The starting design was a 68-residue, three-helix minibinder set against a butterfly discoidin domain-containing receptor 2, or possibly one domain of it.

Target sequence: MRTALSRSLALNTAFSQCIAPLGIENGLIPDKDLTASSSFNDGNVGPQNGRLNQEIKGGAWCPKSQITTESTEWLEVNLHTVHVITGAGTQGRFGNGQGQEYAEAYVLEYWRPKLGKWVRYRGADGQEILTGNANTYLEKKNHLQPPIWASKIRFIPYSSHRRTVCMRVELYGCYWSGK

Starting binder: MSRPTKKEAEEFLKFAERLIKEALKEGLLDLKEAIVAFPLMFNYYFPGKKVTEEFYNKNLKIVLKRIQ

Here is the predicted structure of the unmutated complex.
Amino acid sequence: MRTALSRSLALNTAFSQCIAPLGIENGLIPDKDLTASSSFNDGNVGPQNGRLNQEIKGGAWCPKSQITTESTEWLEVNLHTVHVITGAGTQGRFGNGQGQEYAEAYVLEYWRPKLGKWVRYRGADGQEILTGNANTYLEKKNHLQPPIWASKIRFIPYSSHRRTVCMRVELYGCYWSGK
Amino acid sequence: MSRPTKKEAEEFLKFAERLIKEALKEGLLDLKEAIVAFPLMFNYYFPGKKVTEEFYNKNLKIVLKRIQ
Repeated sequence: MRTALSRSLALNTAFSQCIAPLGIENGLIPDKDLTASSSFNDGNVGPQNGRLNQEIKGGAWCPKSQITTESTEWLEVNLHTVHVITGAGTQGRFGNGQGQEYAEAYVLEYWRPKLGKWVRYRGADGQEILTGNANTYLEKKNHLQPPIWASKIRFIPYSSHRRTVCMRVELYGCYWSGK
Repeated sequence: MSRPTKKEAEEFLKFAERLIKEALKEGLLDLKEAIVAFPLMFNYYFPGKKVTEEFYNKNLKIVLKRIQ
């Protein structure tokens, strides 16, 4: 019966709502599903603390190394199943007013089991580098066109000059019923 | 509430065709996923415009023909 309802109405409604937070901020995605290449201090600024709008311990994920154009540091979000990702949001480390670190830019990589490899996201303008933050506390939200189908996403900070960065993140989208 | 103009529709079709073709060619999406990507791109591209089912289906049909 539900599948017999107008596909046009269901399609318009369902797709206009594929912009919800996927659960990094609110804890729906548990700590064990946030991992990183490295952390300056795992307990204090580990990936589990890189949650948008949260002030947990050191208040962000901070990779061990300073970031350059050649950097390979990442924060990985494991969604376990394929989702449609239509947006990504980032903040720096506010640190209750004491933080000074943020990523001015980043790239995304995504994993989907049927692709069998990490893919570097390229947006509608043909660019891989996404605009990040200009301060420690405001969210920068990037709408992703085309959207990503993935079960894992990596945030990879980018900097044209060597510097220390930290990130807090969120993903926006919806569940995907296929594989 | 205004509808997309003919020029706006043509610009969207060019935009969507390019992105969907690239994704299909690179194997990042299959055809089923491309069909879903189209309305997601459409809704974001025309915020605040009134879009009829007829307009949506016409443009989807055109894009599907071009990406085959």

Nothing here was measured: the structures were computed, and each effect on binding was a computational judgment of the modelled interface.

The binder's second helix laid Val36, Ala37 and Leu40 across a hydrophobic patch that included the target's Trp149, Trp176 and Pro147. Its first helix rested Phe15 and Leu19 against target loops around Ala124, Gln145 and Pro146. Near the turn between these helices, binder Asp30 paired with target Lys114, and binder Glu33 with both that lysine and target Arg112. Each step mutated the best binder so far, the incumbent, and was compared with it.

## Step 1: Leu28 to Pro

The Leu28 to Pro variant was predicted to lose much of its affinity. The leucine, in the loop after the first helix, had leaned on target Val119, and with proline the binder could not be placed reliably. Proline's shorter reach and constrained backbone may have cost both the contact and the loop's shape.

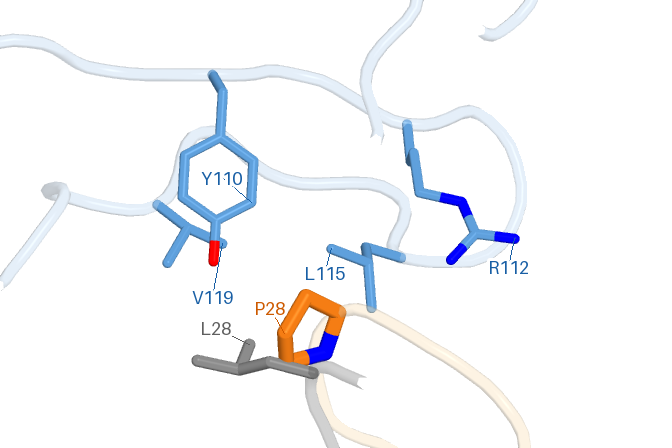
Leu28 to Pro, with the old side chain in gray, the new one in orange, and target residues, including Leu115 and Val119, in blue. Only one of the repeated predictions is pictured each time, with dashes for its possible hydrogen bonds; a bond that most other predictions lack is treated as absent in the text.

## Step 2: Arg18 to Gln, Asp30 to Val

For Arg18 to Gln with Asp30 to Val, predicted binding was far lower. Binder Arg18 had hydrogen-bonded to the backbone of target Ala124, and Asp30 had formed its salt bridge. No convincing bound arrangement emerged. Glutamine is shorter than arginine and valine has no charge, so either could have removed a polar anchor.

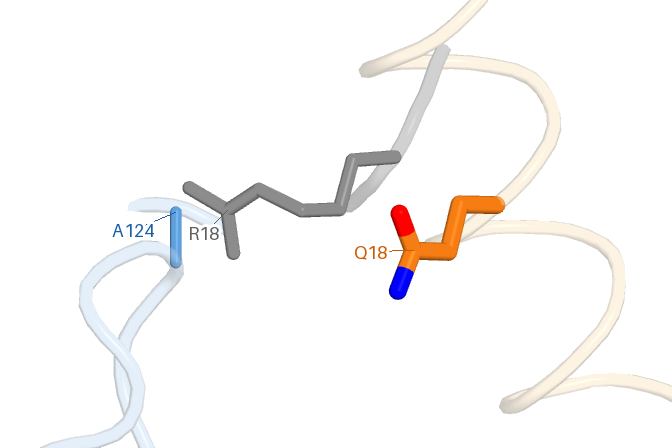
Arg18 to Gln beside target Ala124.

## Step 3: Tyr56 to Glu

With Tyr56 to Glu, expected binding was on par with the incumbent's. This third-helix tyrosine had only grazed target Leu11, and glutamate made no lasting contact. The binder shifted, bringing its Met41 against target Pro146 and Pro147 while its Glu26 lost a salt bridge to target Arg122. Those changes may have cancelled out, and the starting design stayed.

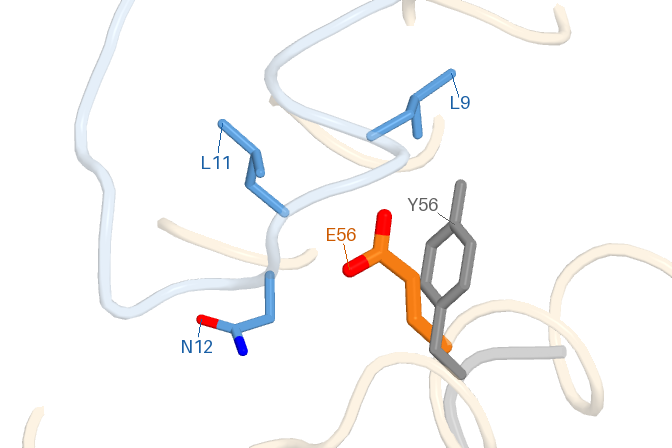
Tyr56 to Glu near target Leu9, Leu11 and Asn12.

## Step 4: Leu29 to Ile, Ile67 to Val

Carrying Leu29 to Ile and Ile67 to Val, the binder was predicted to bind better. Loop position 29 sat against target Trp149 before and after, while position 67 in the third helix had no stable target contact either way. Isoleucine's branching might suit the loop, but the contacts did not explain the gain. Both mutations were carried forward.

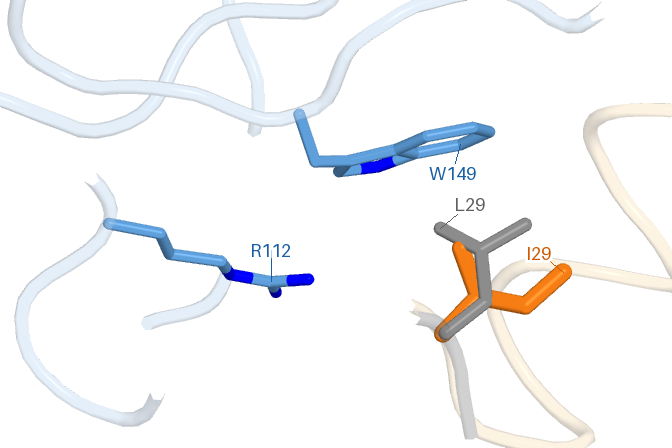
Leu29 to Ile beside target Arg112 and Trp149.

## Step 5: Val36 to Lys, Ala37 to Leu

The variant with Val36 to Lys and Ala37 to Leu suffered a large loss of predicted affinity. Both original residues had touched target Trp149, with the valine also reaching Trp176, and the variant found no reliable placement. A charge on this hydrophobic patch, extra bulk in a tight space, or both could have been responsible.

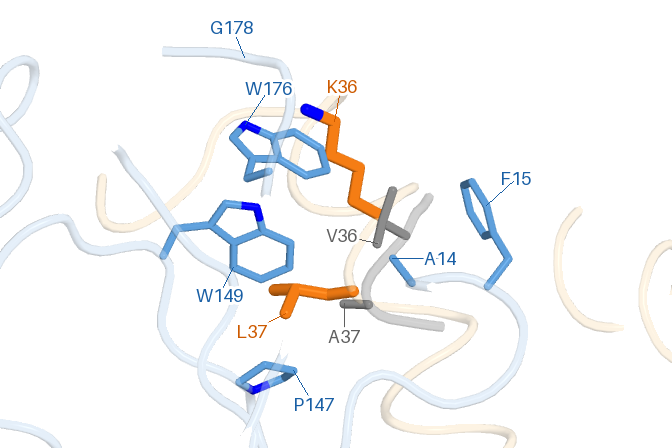
Val36 to Lys and Ala37 to Leu, overlaid on the earlier design's pose near target Pro147, Trp149 and Trp176.

## Step 6: Phe15 to Gln, Met41 to Asp

For Phe15 to Gln with Met41 to Asp, computed binding fell sharply. The binder's Phe15 had covered target Ala124 and Gln145, while its Met41 lay against that glutamine and made a backbone hydrogen bond to it. How the variant would sit was uncertain. Making both side chains polar probably removed useful packing, and aspartate is costly to bury.

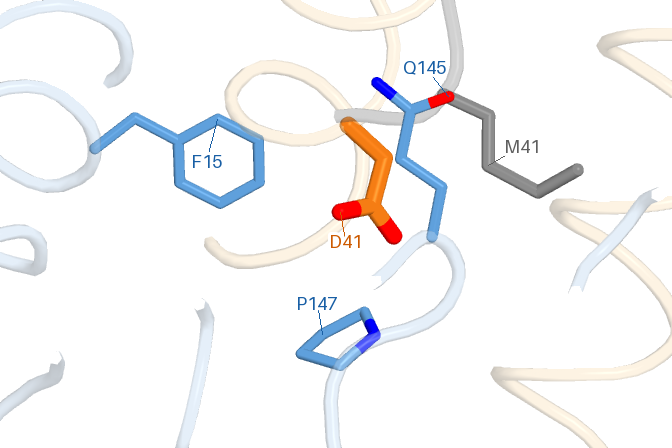
Met41 to Asp among the target's Phe15, Gln145 and Pro147.

## Step 7: Glu33 to Val, Ala37 to Leu

With Glu33 to Val and Ala37 to Leu, binding was expected to be much weaker. The glutamate had bridged to target Arg112 and Lys114 while lying along Trp149 and Trp176. No dependable pose remained. Valine could not supply those salt bridges, and leucine may again have crowded target Trp149, where alanine had fitted.

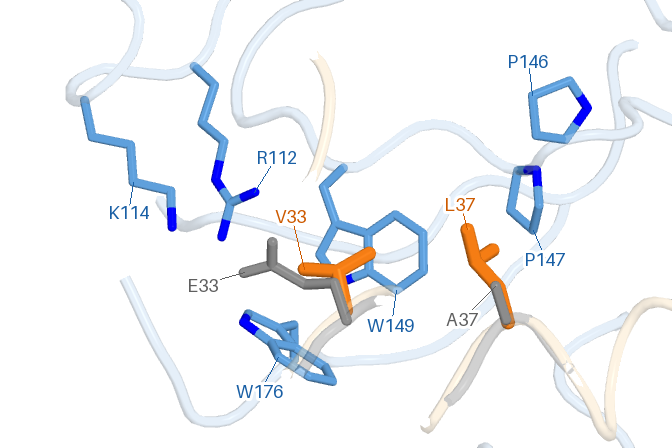
Glu33 to Val and Ala37 to Leu, overlaid on the earlier design's pose near target Arg112, Lys114, Trp149 and Trp176.

## Step 8: Phe15 to Leu, Leu19 to Phe

Carrying Phe15 to Leu and Leu19 to Phe, the binder was modelled as binding far worse. The new leucine only brushed target Ala124, and the new phenylalanine kept target Pro146 but lost Ala124 and Gln145. The binder shifted, and its Leu40 left target Cys18. Since the swap preserved composition, the placement of the ring seemed to matter more than overall hydrophobicity.

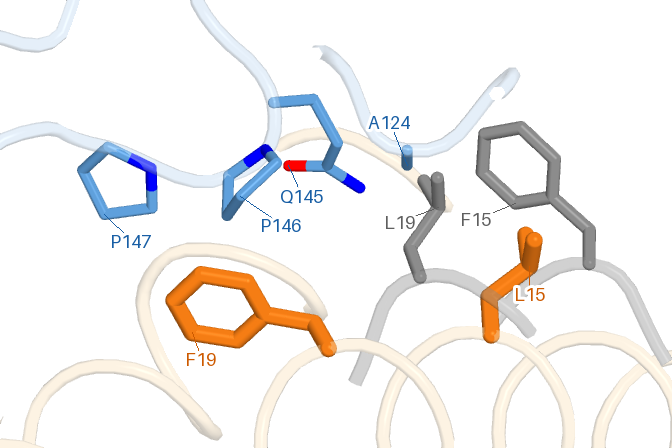
Phe15 to Leu and Leu19 to Phe near target Ala124, Gln145 and Pro146.

## Step 9: Ala23 to Gln, Val63 to Phe

The variant with Ala23 to Gln and Val63 to Phe gained predicted affinity. Glutamine reached from the first helix to target Pro146, where alanine had made no lasting contact, while position 63 in the third helix stayed off the interface. Binder Glu22 also gained a salt bridge to target Arg122, and binder Ala37 met target Pro147. Glutamine's reach was a plausible cause, though it was not tested alone. The pair entered the incumbent.

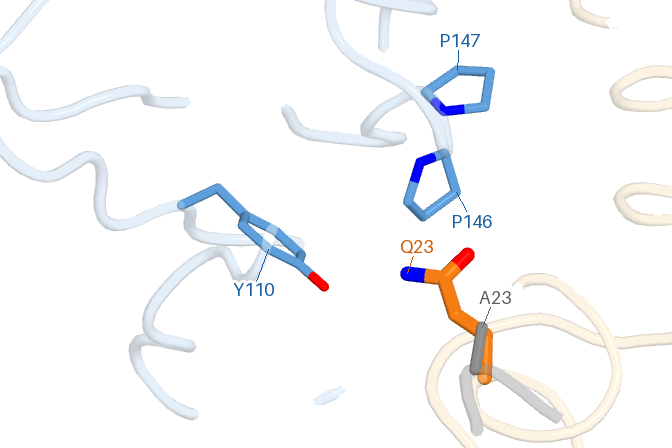
Ala23 to Gln near target Tyr110, Pro146 and Pro147.

## Step 10: Pro39 to Ser

For Pro39 to Ser, predicted binding was higher. The proline had touched the target's Phe15 in the starting design but by now had no steady partner, and serine found none either. Nearby, binder Met41 gained contact with target Pro147. Proline lacks the backbone hydrogen that helices use for bonding, so replacing it may have helped the second helix settle. Serine was kept.

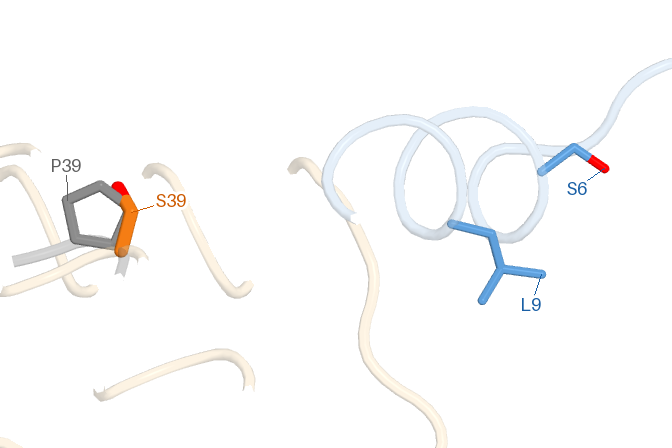
Pro39 to Ser with target Ser6 and Leu9.

## Step 11: Phe15 to Val, Leu40 to Tyr

With Phe15 to Val and Leu40 to Tyr, expected binding was far weaker than the incumbent's. Valine lost the ring's contacts with target Ala124 and Gln145. Tyrosine kept target Pro147 and traded Cys18 for Thr86 and His143, hydrogen-bonding to the histidine as the binder shifted. Either the missing ring or tyrosine's bulk may have outweighed that new bond.

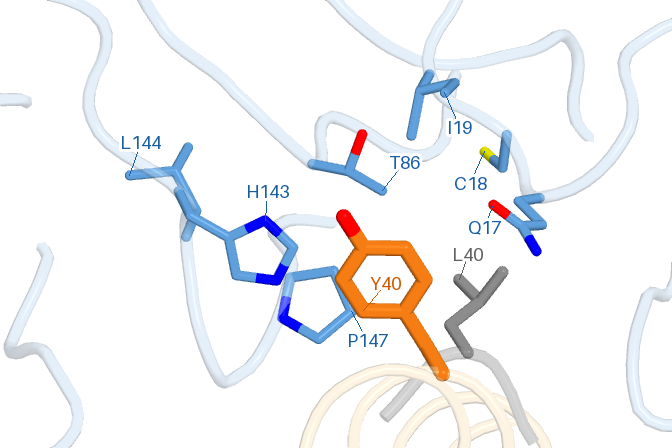
Leu40 to Tyr among target Cys18, Thr86, His143 and Pro147.

## Step 12: Phe15 to Leu, Ala37 to Gln

Carrying Phe15 to Leu and Ala37 to Gln, the binder was predicted to bind much worse. Leucine merely skimmed target Ala124 and Gln145. Glutamine retained alanine's contacts with target Pro147 and Trp149, but binder Ile29 came away from that tryptophan. Too little bulk at one site and too much at the other was a reasonable reading.

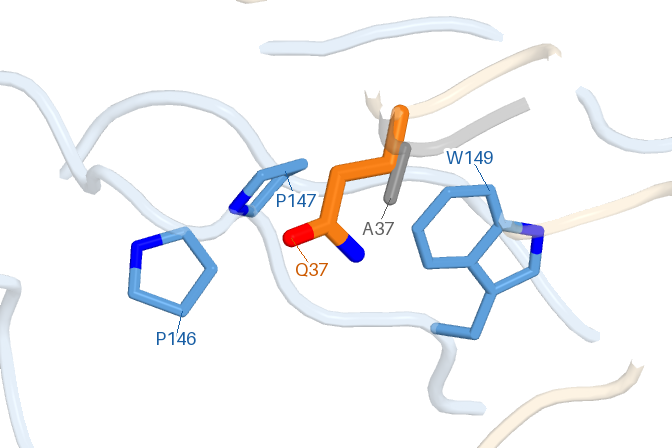
Ala37 to Gln beside target Pro146, Pro147 and Trp149.

## Step 13: Phe15 to Tyr, Tyr56 to Pro

The variant with Phe15 to Tyr and Tyr56 to Pro lost a great deal of computed affinity. The new tyrosine held target Ala124 but not Gln145, the pose moved, and binder Arg18 lost its hydrogen bond. Proline gave up a faint contact with target Leu11. Because glutamate had been tolerated at position 56, the likelier causes were proline distorting the third helix or the added hydroxyl fitting poorly.

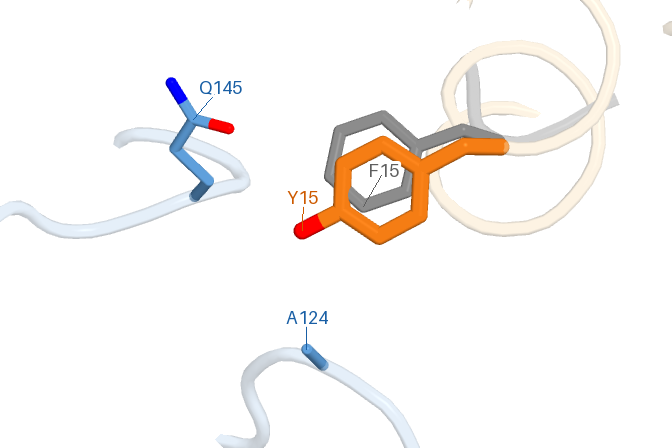
Phe15 to Tyr beside target Ala124 and Gln145.

## Step 14: Glu33 to Asp, Met41 to Phe

For Glu33 to Asp with Met41 to Phe, modelled binding was far lower. Aspartate preserved the salt bridges but no longer reached target Trp176. Phenylalanine spread from target Pro147 onto Gln145 and Pro146, while binder Leu19 lost target Pro146 and binder Ala37 lost target Trp149. The acid may have been too short, or the ring may have displaced its neighbours.

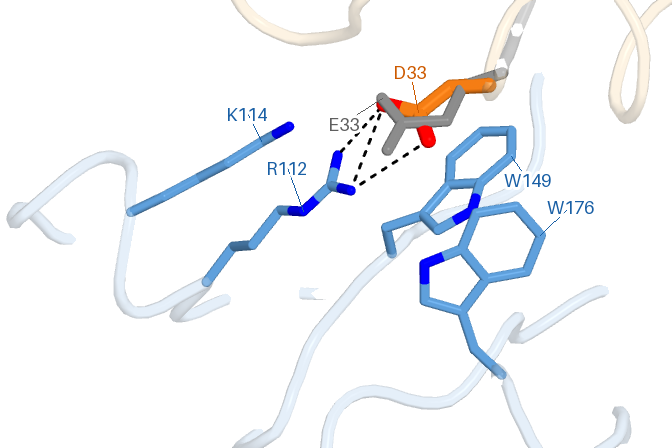
Glu33 to Asp among target Arg112, Lys114, Trp149 and Trp176.

## Step 15: Leu40 to Val, Glu53 to Arg

With Leu40 to Val and Glu53 to Arg, binding was expected to be about level with the incumbent's. Valine kept target Cys18 but lost Pro147, and arginine, in the third helix, gave up glutamate's contact with target Leu11. Both lost contacts appeared dispensable, but neither mutation was adopted.

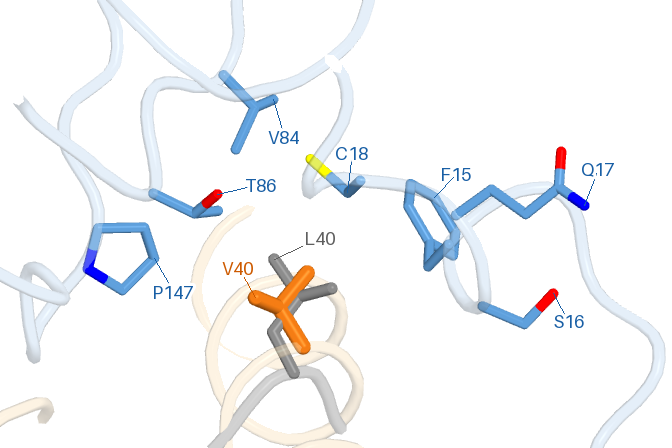
Leu40 to Val near target Cys18, Val84, Thr86 and Pro147.

## Step 16: Met41 to Ile, Val51 to Thr

Carrying Met41 to Ile and Val51 to Thr, the binder was predicted to bind much like the incumbent, which stayed. Isoleucine exchanged methionine's packing against target Pro147 for a light touch on Gln145, and loop position 51 had no persistent target contact in either form. Position 41 apparently tolerated another hydrophobic side chain of similar size.

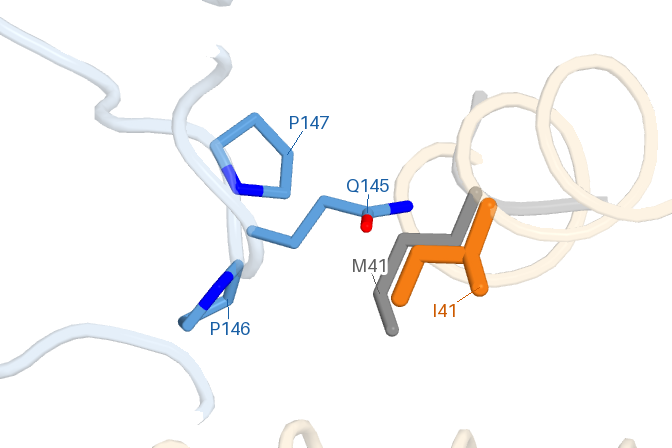
Met41 to Ile beside target Gln145, Pro146 and Pro147.

## Step 17: Gly27 to Ser, Lys50 to Pro

The variant with Gly27 to Ser and Lys50 to Pro roughly kept the incumbent's predicted affinity. Serine, like glycine, just grazed target Leu115, and position 50 remained off the interface. Both were loop sites with little target contact to lose, which may explain their tolerance. Neither mutation was carried forward.

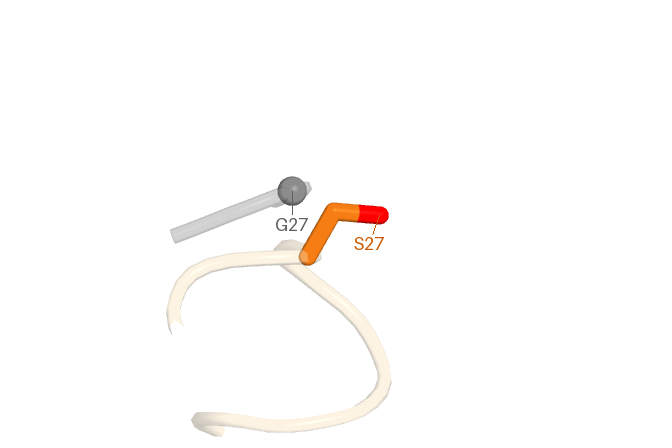
Gly27 to Ser, with no target residue close enough to be drawn.

## Step 18: Leu19 to Phe, Lys50 to Glu

For Leu19 to Phe with Lys50 to Glu, predicted binding dropped steeply. Phenylalanine retained target Ala124 and Pro146 but lost Gln145, and binder Met41 moved from target Pro147 to Gln145 and Pro146. Position 50 still had no steady partner. Together with step 8, this suggested that a ring fitted poorly at position 19, although the charge reversal could also have contributed.

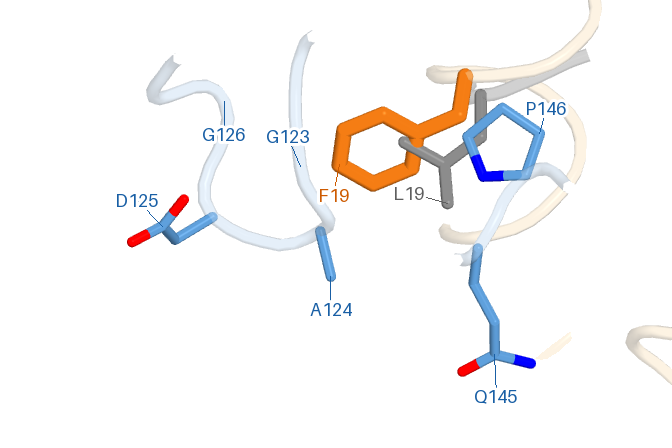
Leu19 to Phe near target Ala124, Gln145 and Pro146.

## The final design

The best design was the one from step 10, combining Ala23 to Gln, Leu29 to Ile, Pro39 to Ser, Val63 to Phe and Ile67 to Val. It was predicted to bind far better than the start, and its interface was modelled with confidence.

Final binder: MSRPTKKEAEEFLKFAERLIKEQLKEGLIDLKEAIVAFSLMFNYYFPGKKVTEEFYNKNLKIFLKRVQ

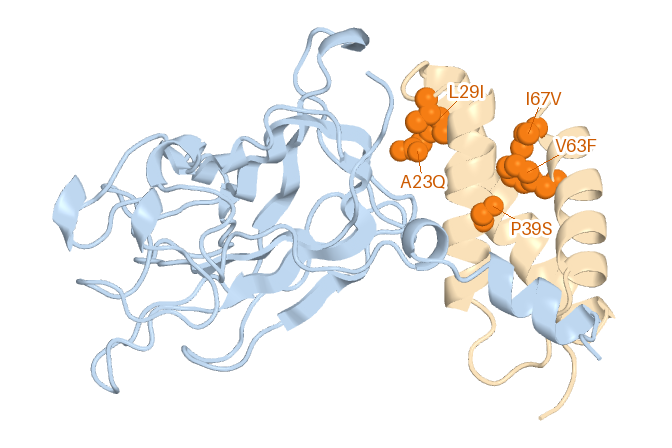
The final complex, with the target in pale blue, the binder in pale orange and the side chains that differ from the start as orange spheres.

## What this target wants

The predictions favored compact hydrophobic side chains over the target's tryptophans: binder Ile29, Val36 and Ala37 against target Trp149, with the valine also covering Trp176. Beside them they favored acids, with binder Asp30 and Glu33 facing the target's basic Arg112 and Lys114 site. Glutamate was long enough to pair charges and reach both tryptophans.

Against the target's Ala124, Gln145 and Pro146, the preferred binder face had phenylalanine at 15, a hydrogen-bonding arginine at 18, leucine at 19 and glutamine at 23. Medium-sized, nonaromatic hydrophobic residues suited binder positions 40 and 41, near target Cys18 and Pro147. Serine over proline at binder position 39 was the only gain traced to a single mutation, and it needed no contact of its own.

The clearest thing to avoid was proline in place of binder Leu28. The predictions also disfavored every variant that replaced the binder's Phe15, enlarged its Ala37, removed the acid at 30 or 33, put a charge at 36 or 41, or placed an aromatic ring at 19, 40 or 41. Those mutations all came in pairs, so the recurring patterns at 15, 19 and 37 were the firmest of these warnings.